Q: The target is an HNH endonuclease signature motif containing protein from Bacteroides.

Target sequence: MKVDIDIYTEVKDCTYKDELYSVRDNGAVFRHAKDGHKPRKLDEQWLFGTKNEKTGYMTIGGHRVHIIVATAFHGSHDSKRDIVDHIDTNRCNNRPENLRWLTRLENALNNPATRKKNRIPMWR

Starting nanobody, numbered sequentially along the chain: QVQLQESGGGLVQAGSSLRLACAATGSIFILNVMGWYRQAPGKQRGMVAIITSQGLTNYADSVKGRFTISRDNAKNTVYLQMNSLKPEDTATYYCHAKKFALLGGSLETYYYWGQGTQVTVSS

The two are predicted to dock like this:
């Protein structure tokens, strides 16, 4: 089943690193042009972004999409919770219900490599 | 059909202020983005300021600290307060708006433009 970029119920806006975005609750982002006669290649269109093969995160113009979506739907981070986590561990699933702000410690303890090194999870 | 009606342009001395207004008529929806672009003779049209329906703003670097954009969502009206005007601010100022498709729509964004209002700043 393909994810349809046009299926959503809510749009929110945010600023992130001096860019203005509109964000759909399906994980799509729309970066607004700063120059109306010459928008950048990725401006003025709805995109899920491009997967960065080294990190597995979706990006737009070098910025991580999950941070943009979390900023729009969950607000800006506080000083302690400055990491955005994918709840289902799928770094390409940027729906806002799959994203949460974590502290650096919470993120390190939730890292599969760290958890494997320290202990196998005790789920039954 | 959405129409954008601009007002507030004119001829002023450098250092003066002007306030532009633009009302959107014919829309039953709040427009997702409203703003101002400008074009001087021999130049390309460029963004001055935009504001979302949620109040988030973006400004061209050349106007930051001097221009302030605001909007009244109930009236579908956008304002540009232009302070400390310089001769290089001389241009035709165009009201602009964006509307996103809501449900079942494609990637379509609807763009609207006003007819332009002249701002001339003499030294």
């Amino acid at each position: 089943m393909k994810v349809d970029i046009d299926i959503y119920t809510e749009v929110k806006d945010c600023t992130y690193k001096d860019e203005l975005y509109s964000v759909r609750d399906n994980g799509a982002v729309f970066r607004h042009a700063k120059d109306g006669h010459k928008p950048r290649k990725l401006d003025e269109q709805w995109l899920f972004g491009t997967k960065n093969e080294k990190t597995g995160y979706m990006t737009i113009g070098g910025h991580r999409v999950h941070i943009i979506v979390a900023t729009a739907f969950h607000g800006s981070h506080d000083s302690k919770r400055d990491i955005v986590d994918h709840i289902d561990t799928n770094r390409c699933n940027n729906r806002p219900e799959n994203l949460r702000w974590l502290t650096r410690l919470e993120n390190a303890l939730n890292n599969p490599a760290t958890r494997k090194k320290n202990r196998i999870p005790m789920w039954r | 059909q959405v129409q954008l009606q601009e007002s507030g342009g004119g001829l002023v001395q450098a250092g003066s202020s002007l306030r532009l207004a633009c009302a959107a008529t014919g829309s039953i929806f709040i427009l997702n983005v409203m703003g101002w672009y400008r074009q001087a003779p021999g130049k390309q049209r460029g963004m001055v300021a935009i504001i979302t329906s949620q109040g988030l703003t973006n400004y061209a670097d050349s106007v930051k600290g001097r221009f302030t954009i605001s909007r009244d969502n109930a009236k579908n009206t956008v304002y540009l307060q232009m302070n400390s005007l310089k001769p290089e601010d001389t241009a035709t100022y165009y009201c602009h708006a964006k509307k996103f498709a809501l449900l079942g729509g494609s990637l379509e964004t609807y763009y609207y433009w006003g007819q332009g209002t002249q701002v001339t700043v003499s030294s």

A: Every structure and binding effect here comes from prediction, not measurement.

Q: Would ordering the nanobody mutant A101V give me a better predicted binder than the starting reference?

A: No, a far worse one. A101, in CDR3, hydrogen-bonds through its backbone to target Y8, whereas the mutant has no reliable placement on the target. Valine keeps the same backbone groups, so the contacts don't explain the loss, though its branched side chain may strain the loop.

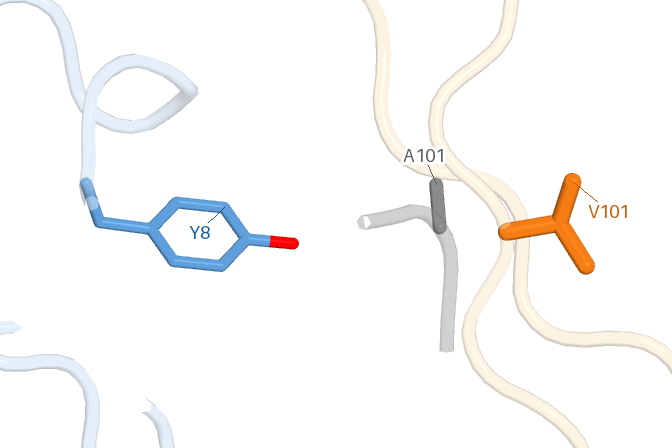
A101V near target Y8, with the old side chain gray, the new one orange and target residues blue. In every panel, a dashed line is a polar contact in that particular model; the description keeps to bonds found in a majority of the models.

Q: Can S53D with Y111K be regarded as beneficial for predicted engagement?

A: No, the pair is strongly detrimental. S53 in CDR2 only grazes target D13, while Y111 in CDR3 hydrogen-bonds to target E44. The mutant finds no dependable binding mode. Aspartate might repel D13, or lysine might fail to replace tyrosine's bond despite its suitable charge; the two effects can't be separated.

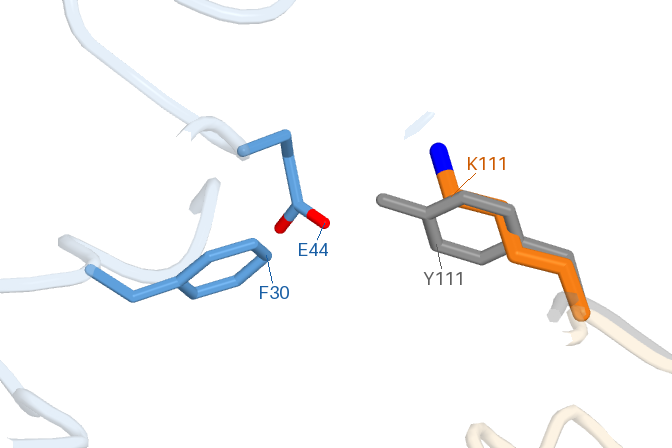
Y111K laid onto the reference pose, with target F30 and E44.

Q: With F100I, would the binder be expected to hold the target more firmly?

A: No, much less firmly. F100 in CDR3 rests against target V11, S22, F30 and W46, a largely hydrophobic patch, and with isoleucine the complex becomes uncertain. Hydrophobicity alone seems insufficient, perhaps because a flat ring suits those aromatic neighbours.

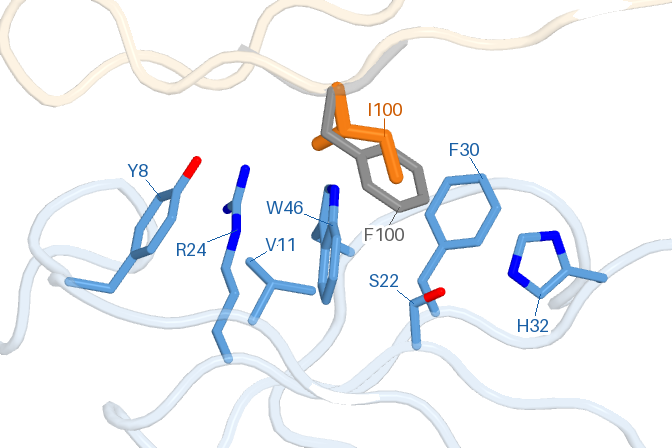
F100I laid onto the reference pose, with target residues including V11, S22, F30 and W46.

Q: Characterise the predicted outcome of T52S with K98L.

A: Severely impaired binding. T52 in CDR2 hydrogen-bonds to target D13 and touches L20. K98 in CDR3 hydrogen-bonds to target H32 and forms a salt bridge with E44. No convincing complex emerges for the mutant. Serine keeps a hydroxyl, whereas leucine can make neither of lysine's bonds, so K98L is the likelier cause.

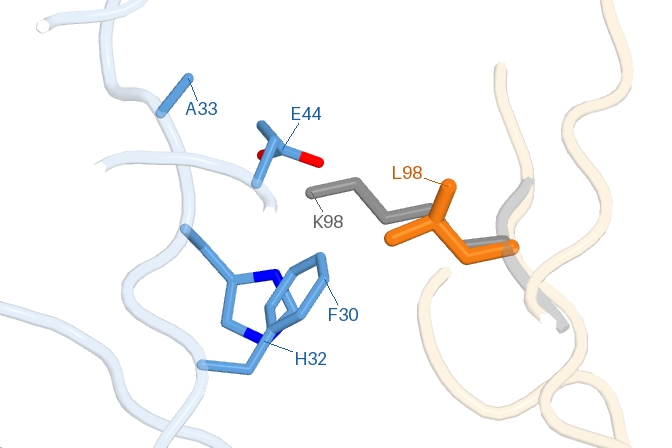
K98L laid onto the reference pose, with target F30, H32, A33 and E44.

Q: What outcome is expected for L56R with G104R?

A: Likely far weaker binding than the reference. L56 in CDR2 lies against D13, C14 and L20 on the target's strands, and G104 in CDR3 just brushes target D6. The mutant can't be placed with confidence. Acidic residues nearby might seem to welcome arginine, but it could disrupt leucine's nonpolar fit or restrict a loop that needs glycine's flexibility.

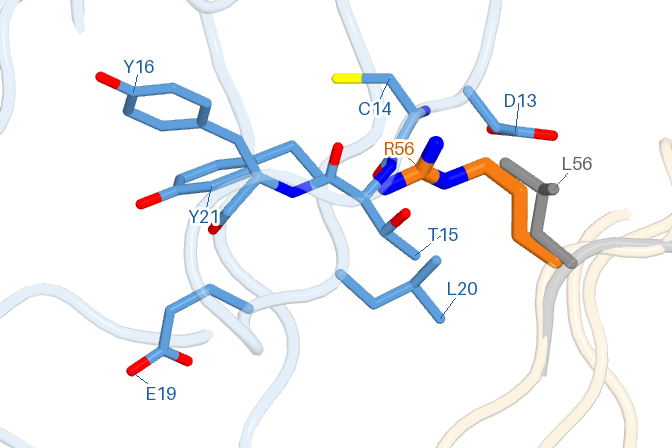
L56R laid onto the reference pose, with target residues including D13, C14 and L20.

Q: Would ordering F100Y give me a better predicted binder?

A: No, a much worse one. Tyrosine only adds a hydroxyl to the ring that meets target V11, S22, F30 and W46, yet the binding mode becomes unresolved. Together with the isoleucine result, this suggests a site selective for both shape and nonpolar character.

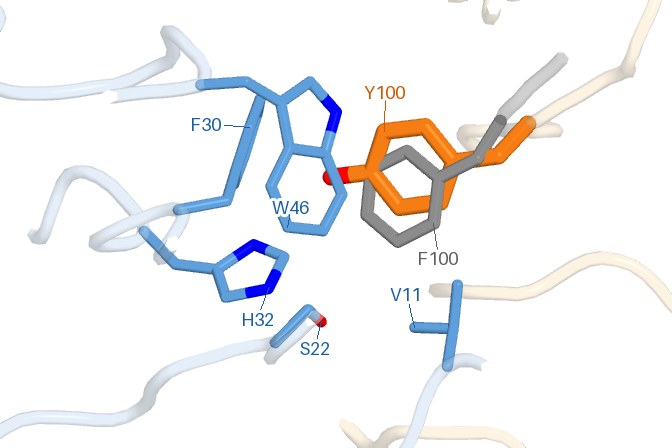
F100Y laid onto the reference pose, with target V11, S22, F30, H32 and W46.

Q: Is F100D with T109K predicted to benefit engagement?

A: No, it is highly detrimental. The binder loses its ring against the aromatic patch and gains a charge at CDR3 position 109, where threonine skims target F30 and W46. No trustworthy arrangement results. Since milder replacements of F100 already fail, aspartate could well suffice, leaving the effect of T109K unknown.

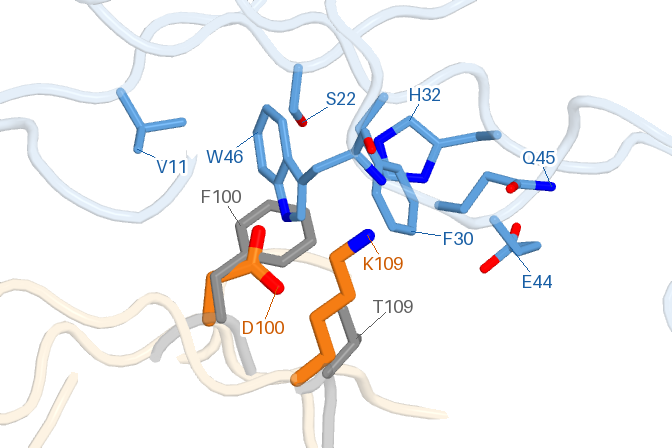
F100D and T109K laid onto the reference pose, with target residues including F30, E44 and W46.

Q: With S106Y, would the modelled grip be firmer?

A: No, far looser. S106 in CDR3 makes only glancing contact with target R24, and the tyrosine mutant has no well-defined position on the target. So slight a contact doesn't explain the drop; the bulky ring may disturb the loop's shape.

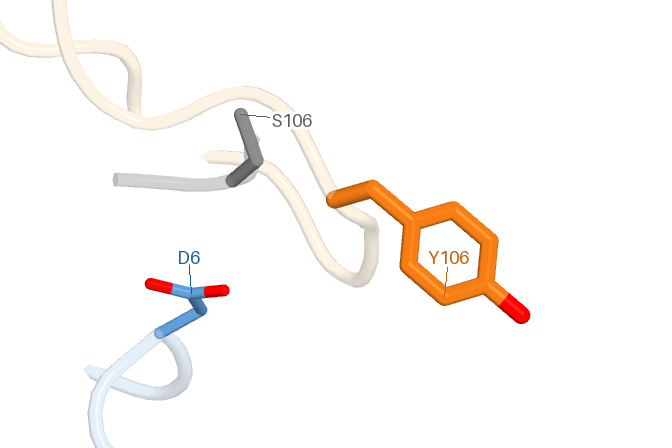
S106Y, with target D6.

Q: Characterise the predicted outcome of T52S with T109V.

A: Improved binding, and this mutant becomes the reference. S52 keeps the hydrogen bond to target D13 but no longer touches L20. V109 settles against target F30, which threonine only skimmed, plausibly because a methyl suits that ring better than a hydroxyl does.

Elsewhere, binder V33 meets target H32, and binder N58 leaves L20 to hydrogen-bond with the backbone of target D18. Binder A101 loses its bond to Y8, and binder D61 approaches the like-charged D18. Neither mutation can claim the gain alone, but serine's acceptability here strengthens the earlier suspicion of K98L.

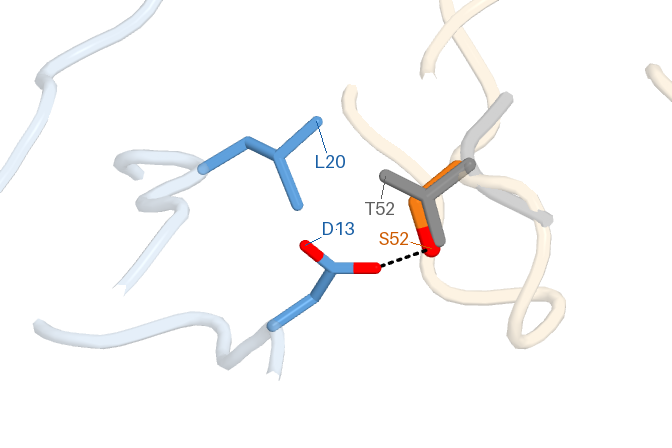
T52S, with target D13 and L20.

Q: What outcome is expected for L56M with E108Y?

A: Likely comparable to the reference, so neither is kept. Methionine touches target D13 and C14, just as leucine now does. E108 in CDR3 lies against target W46 and near the like-charged D6, while tyrosine makes no consistent contact, so relieved repulsion may offset lost packing. Binder V33 also reaches target L20, and binder Q54 gains contact with target K12 and a hydrogen bond to V11's backbone, without net benefit.

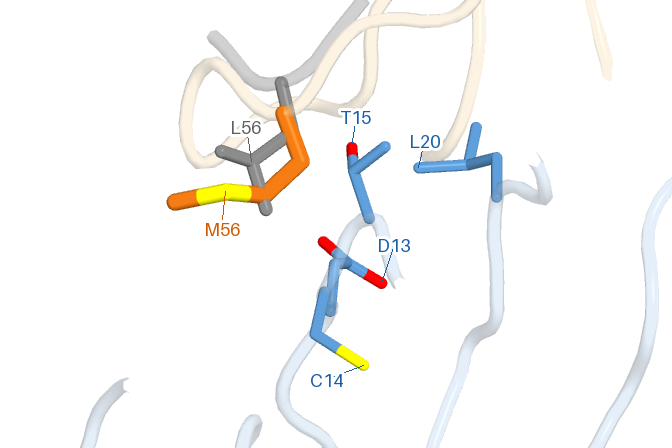
L56M, with target D13, C14, T15 and L20.

Q: Would ordering S52T with N58K give me a better predicted binder?

A: No, a far worse one. In the reference, S52 bonds to target D13, and N58, also in CDR2, bonds to the backbone of target D18. The mutant lacks a credible docking arrangement. Threonine made the D13 bond in the starting design, so suspicion falls on lysine, which may be too long to replace asparagine's backbone bond.

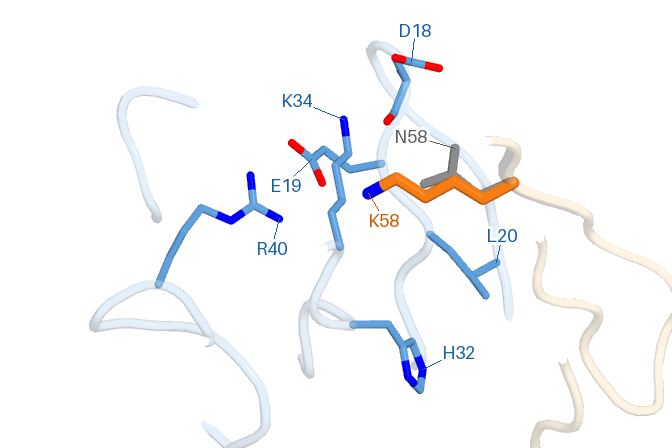
N58K laid onto the reference pose, with target residues including D18, E19 and L20.

Q: Can Q54S with L56R be regarded as beneficial in the predictions?

A: No, it is strongly detrimental. Q54 in CDR2 hydrogen-bonds to the backbone of target D13, and L56 covers D13 and C14. The mutant's placement is uncertain. Serine may be too short for that bond. Arginine at 56 again accompanies a large loss, which is suggestive, although it has a partner mutation each time.

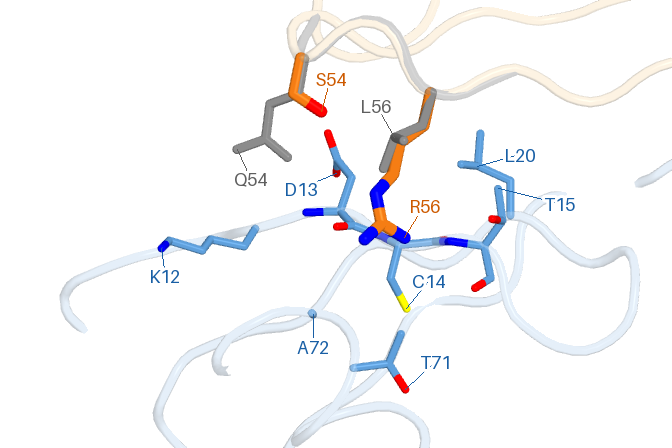
Q54S and L56R laid onto the reference pose, with target residues including K12, D13, C14 and L20.

Q: With L56V, would the binder be expected to hold on more firmly?

A: Yes, more firmly, and this becomes the reference. Valine keeps leucine's contacts with target D13 and C14 and adds T15 and L20, while the backbone of binder T57 gains a hydrogen bond to T15. The shorter side chain probably lets CDR2 sit closer to the target strand. Binder Q54 also engages target V11 and K12, but it did so in the methionine mutant without an overall gain.

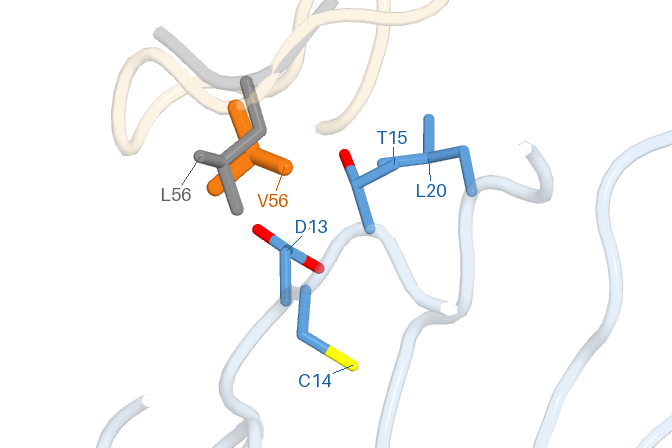
L56V, with target D13, C14, T15 and L20.

Q: Characterise the predicted outcome of S52Y.

A: Greatly impaired binding. Serine hydrogen-bonds to target D13, whereas tyrosine ends up against target F30, H32 and W46, with the nanobody docked differently. The ring probably can't fit where serine and threonine do, and its new contacts don't compensate.

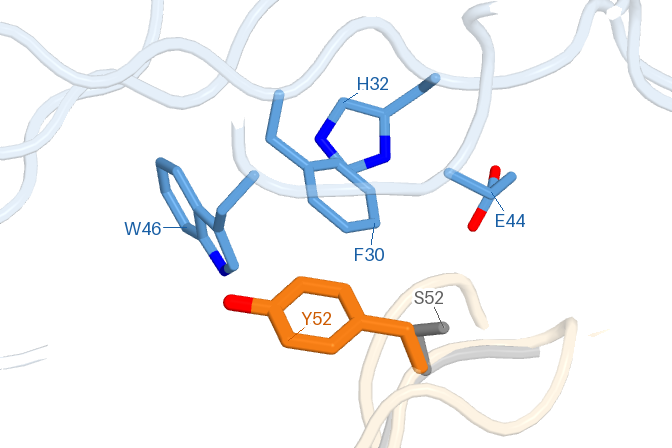
S52Y with the old binder laid onto the new pose, showing target F30, H32, E44 and W46.

Q: What outcome is expected for K98N?

A: Likely much weaker binding than the reference. Lysine bonds to target H32 and pairs with E44, and without it no reliable complex forms in the prediction. Asparagine is polar but short and neutral. As with leucine, the loss suggests this position needs lysine's reach and positive charge.

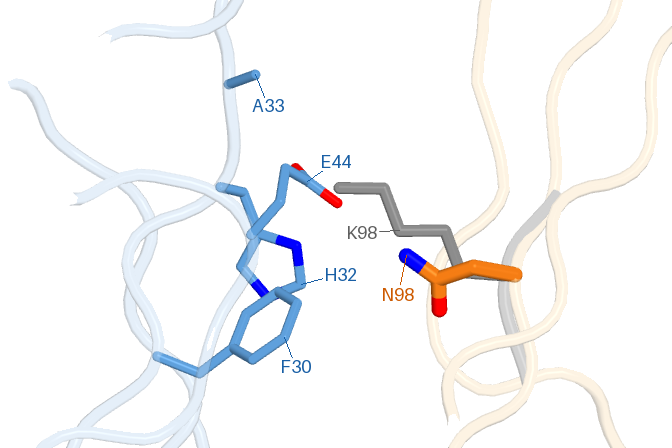
K98N laid onto the reference pose, with target F30, H32, A33 and E44.

Q: Which design comes out best overall?

A: The one carrying T52S, L56V and T109V. It is predicted to bind far better than the start, with moderate confidence in its interface.

Final sequence: QVQLQESGGGLVQAGSSLRLACAATGSIFILNVMGWYRQAPGKQRGMVAIISSQGVTNYADSVKGRFTISRDNAKNTVYLQMNSLKPEDTATYYCHAKKFALLGGSLEVYYYWGQGTQVTVSS

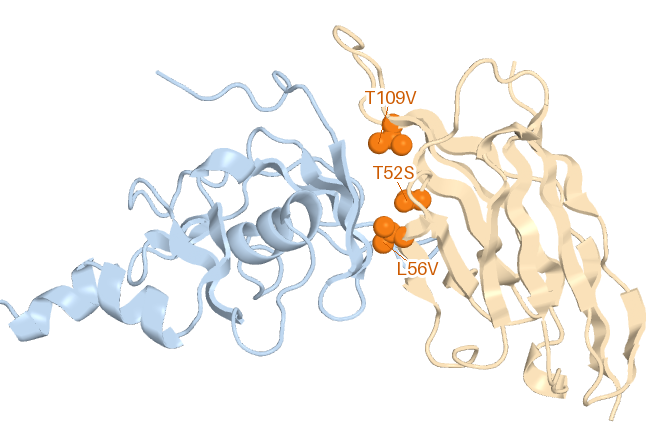
The final complex, with the target pale blue, the binder pale orange and side chains that differ from the start as orange spheres.

Q: What does this target want from a binder?

A: In CDR3, the predictions favor phenylalanine at 100 against target S22, F30 and W46, and lysine at 98 reaching target H32 and E44. Tyrosine at 111 also bonds to E44, and valine at 109 suits F30, though neither is tested alone.

In CDR2, they favor a small hydroxyl side chain at 52 for target D13 and a compact hydrophobic one at 56, best valine, against D13 to T15 and L20. Binder Q54, T57 and N58 add hydrogen bonds along that stretch, from target V11 to D18. Framework residues Y37, Q44, R45 and M47 meet the target loop from A33 to H37, and binder K64 pairs with target D18, but their importance is untested.

The predictions argue against replacing binder F100 or K98, and against added bulk at 52, 101 or 106, even where the existing contact is slight. Every mutant that introduces a charged side chain also fares badly, though always with a second mutation, so a nearby opposite charge on the target is not enough to justify one.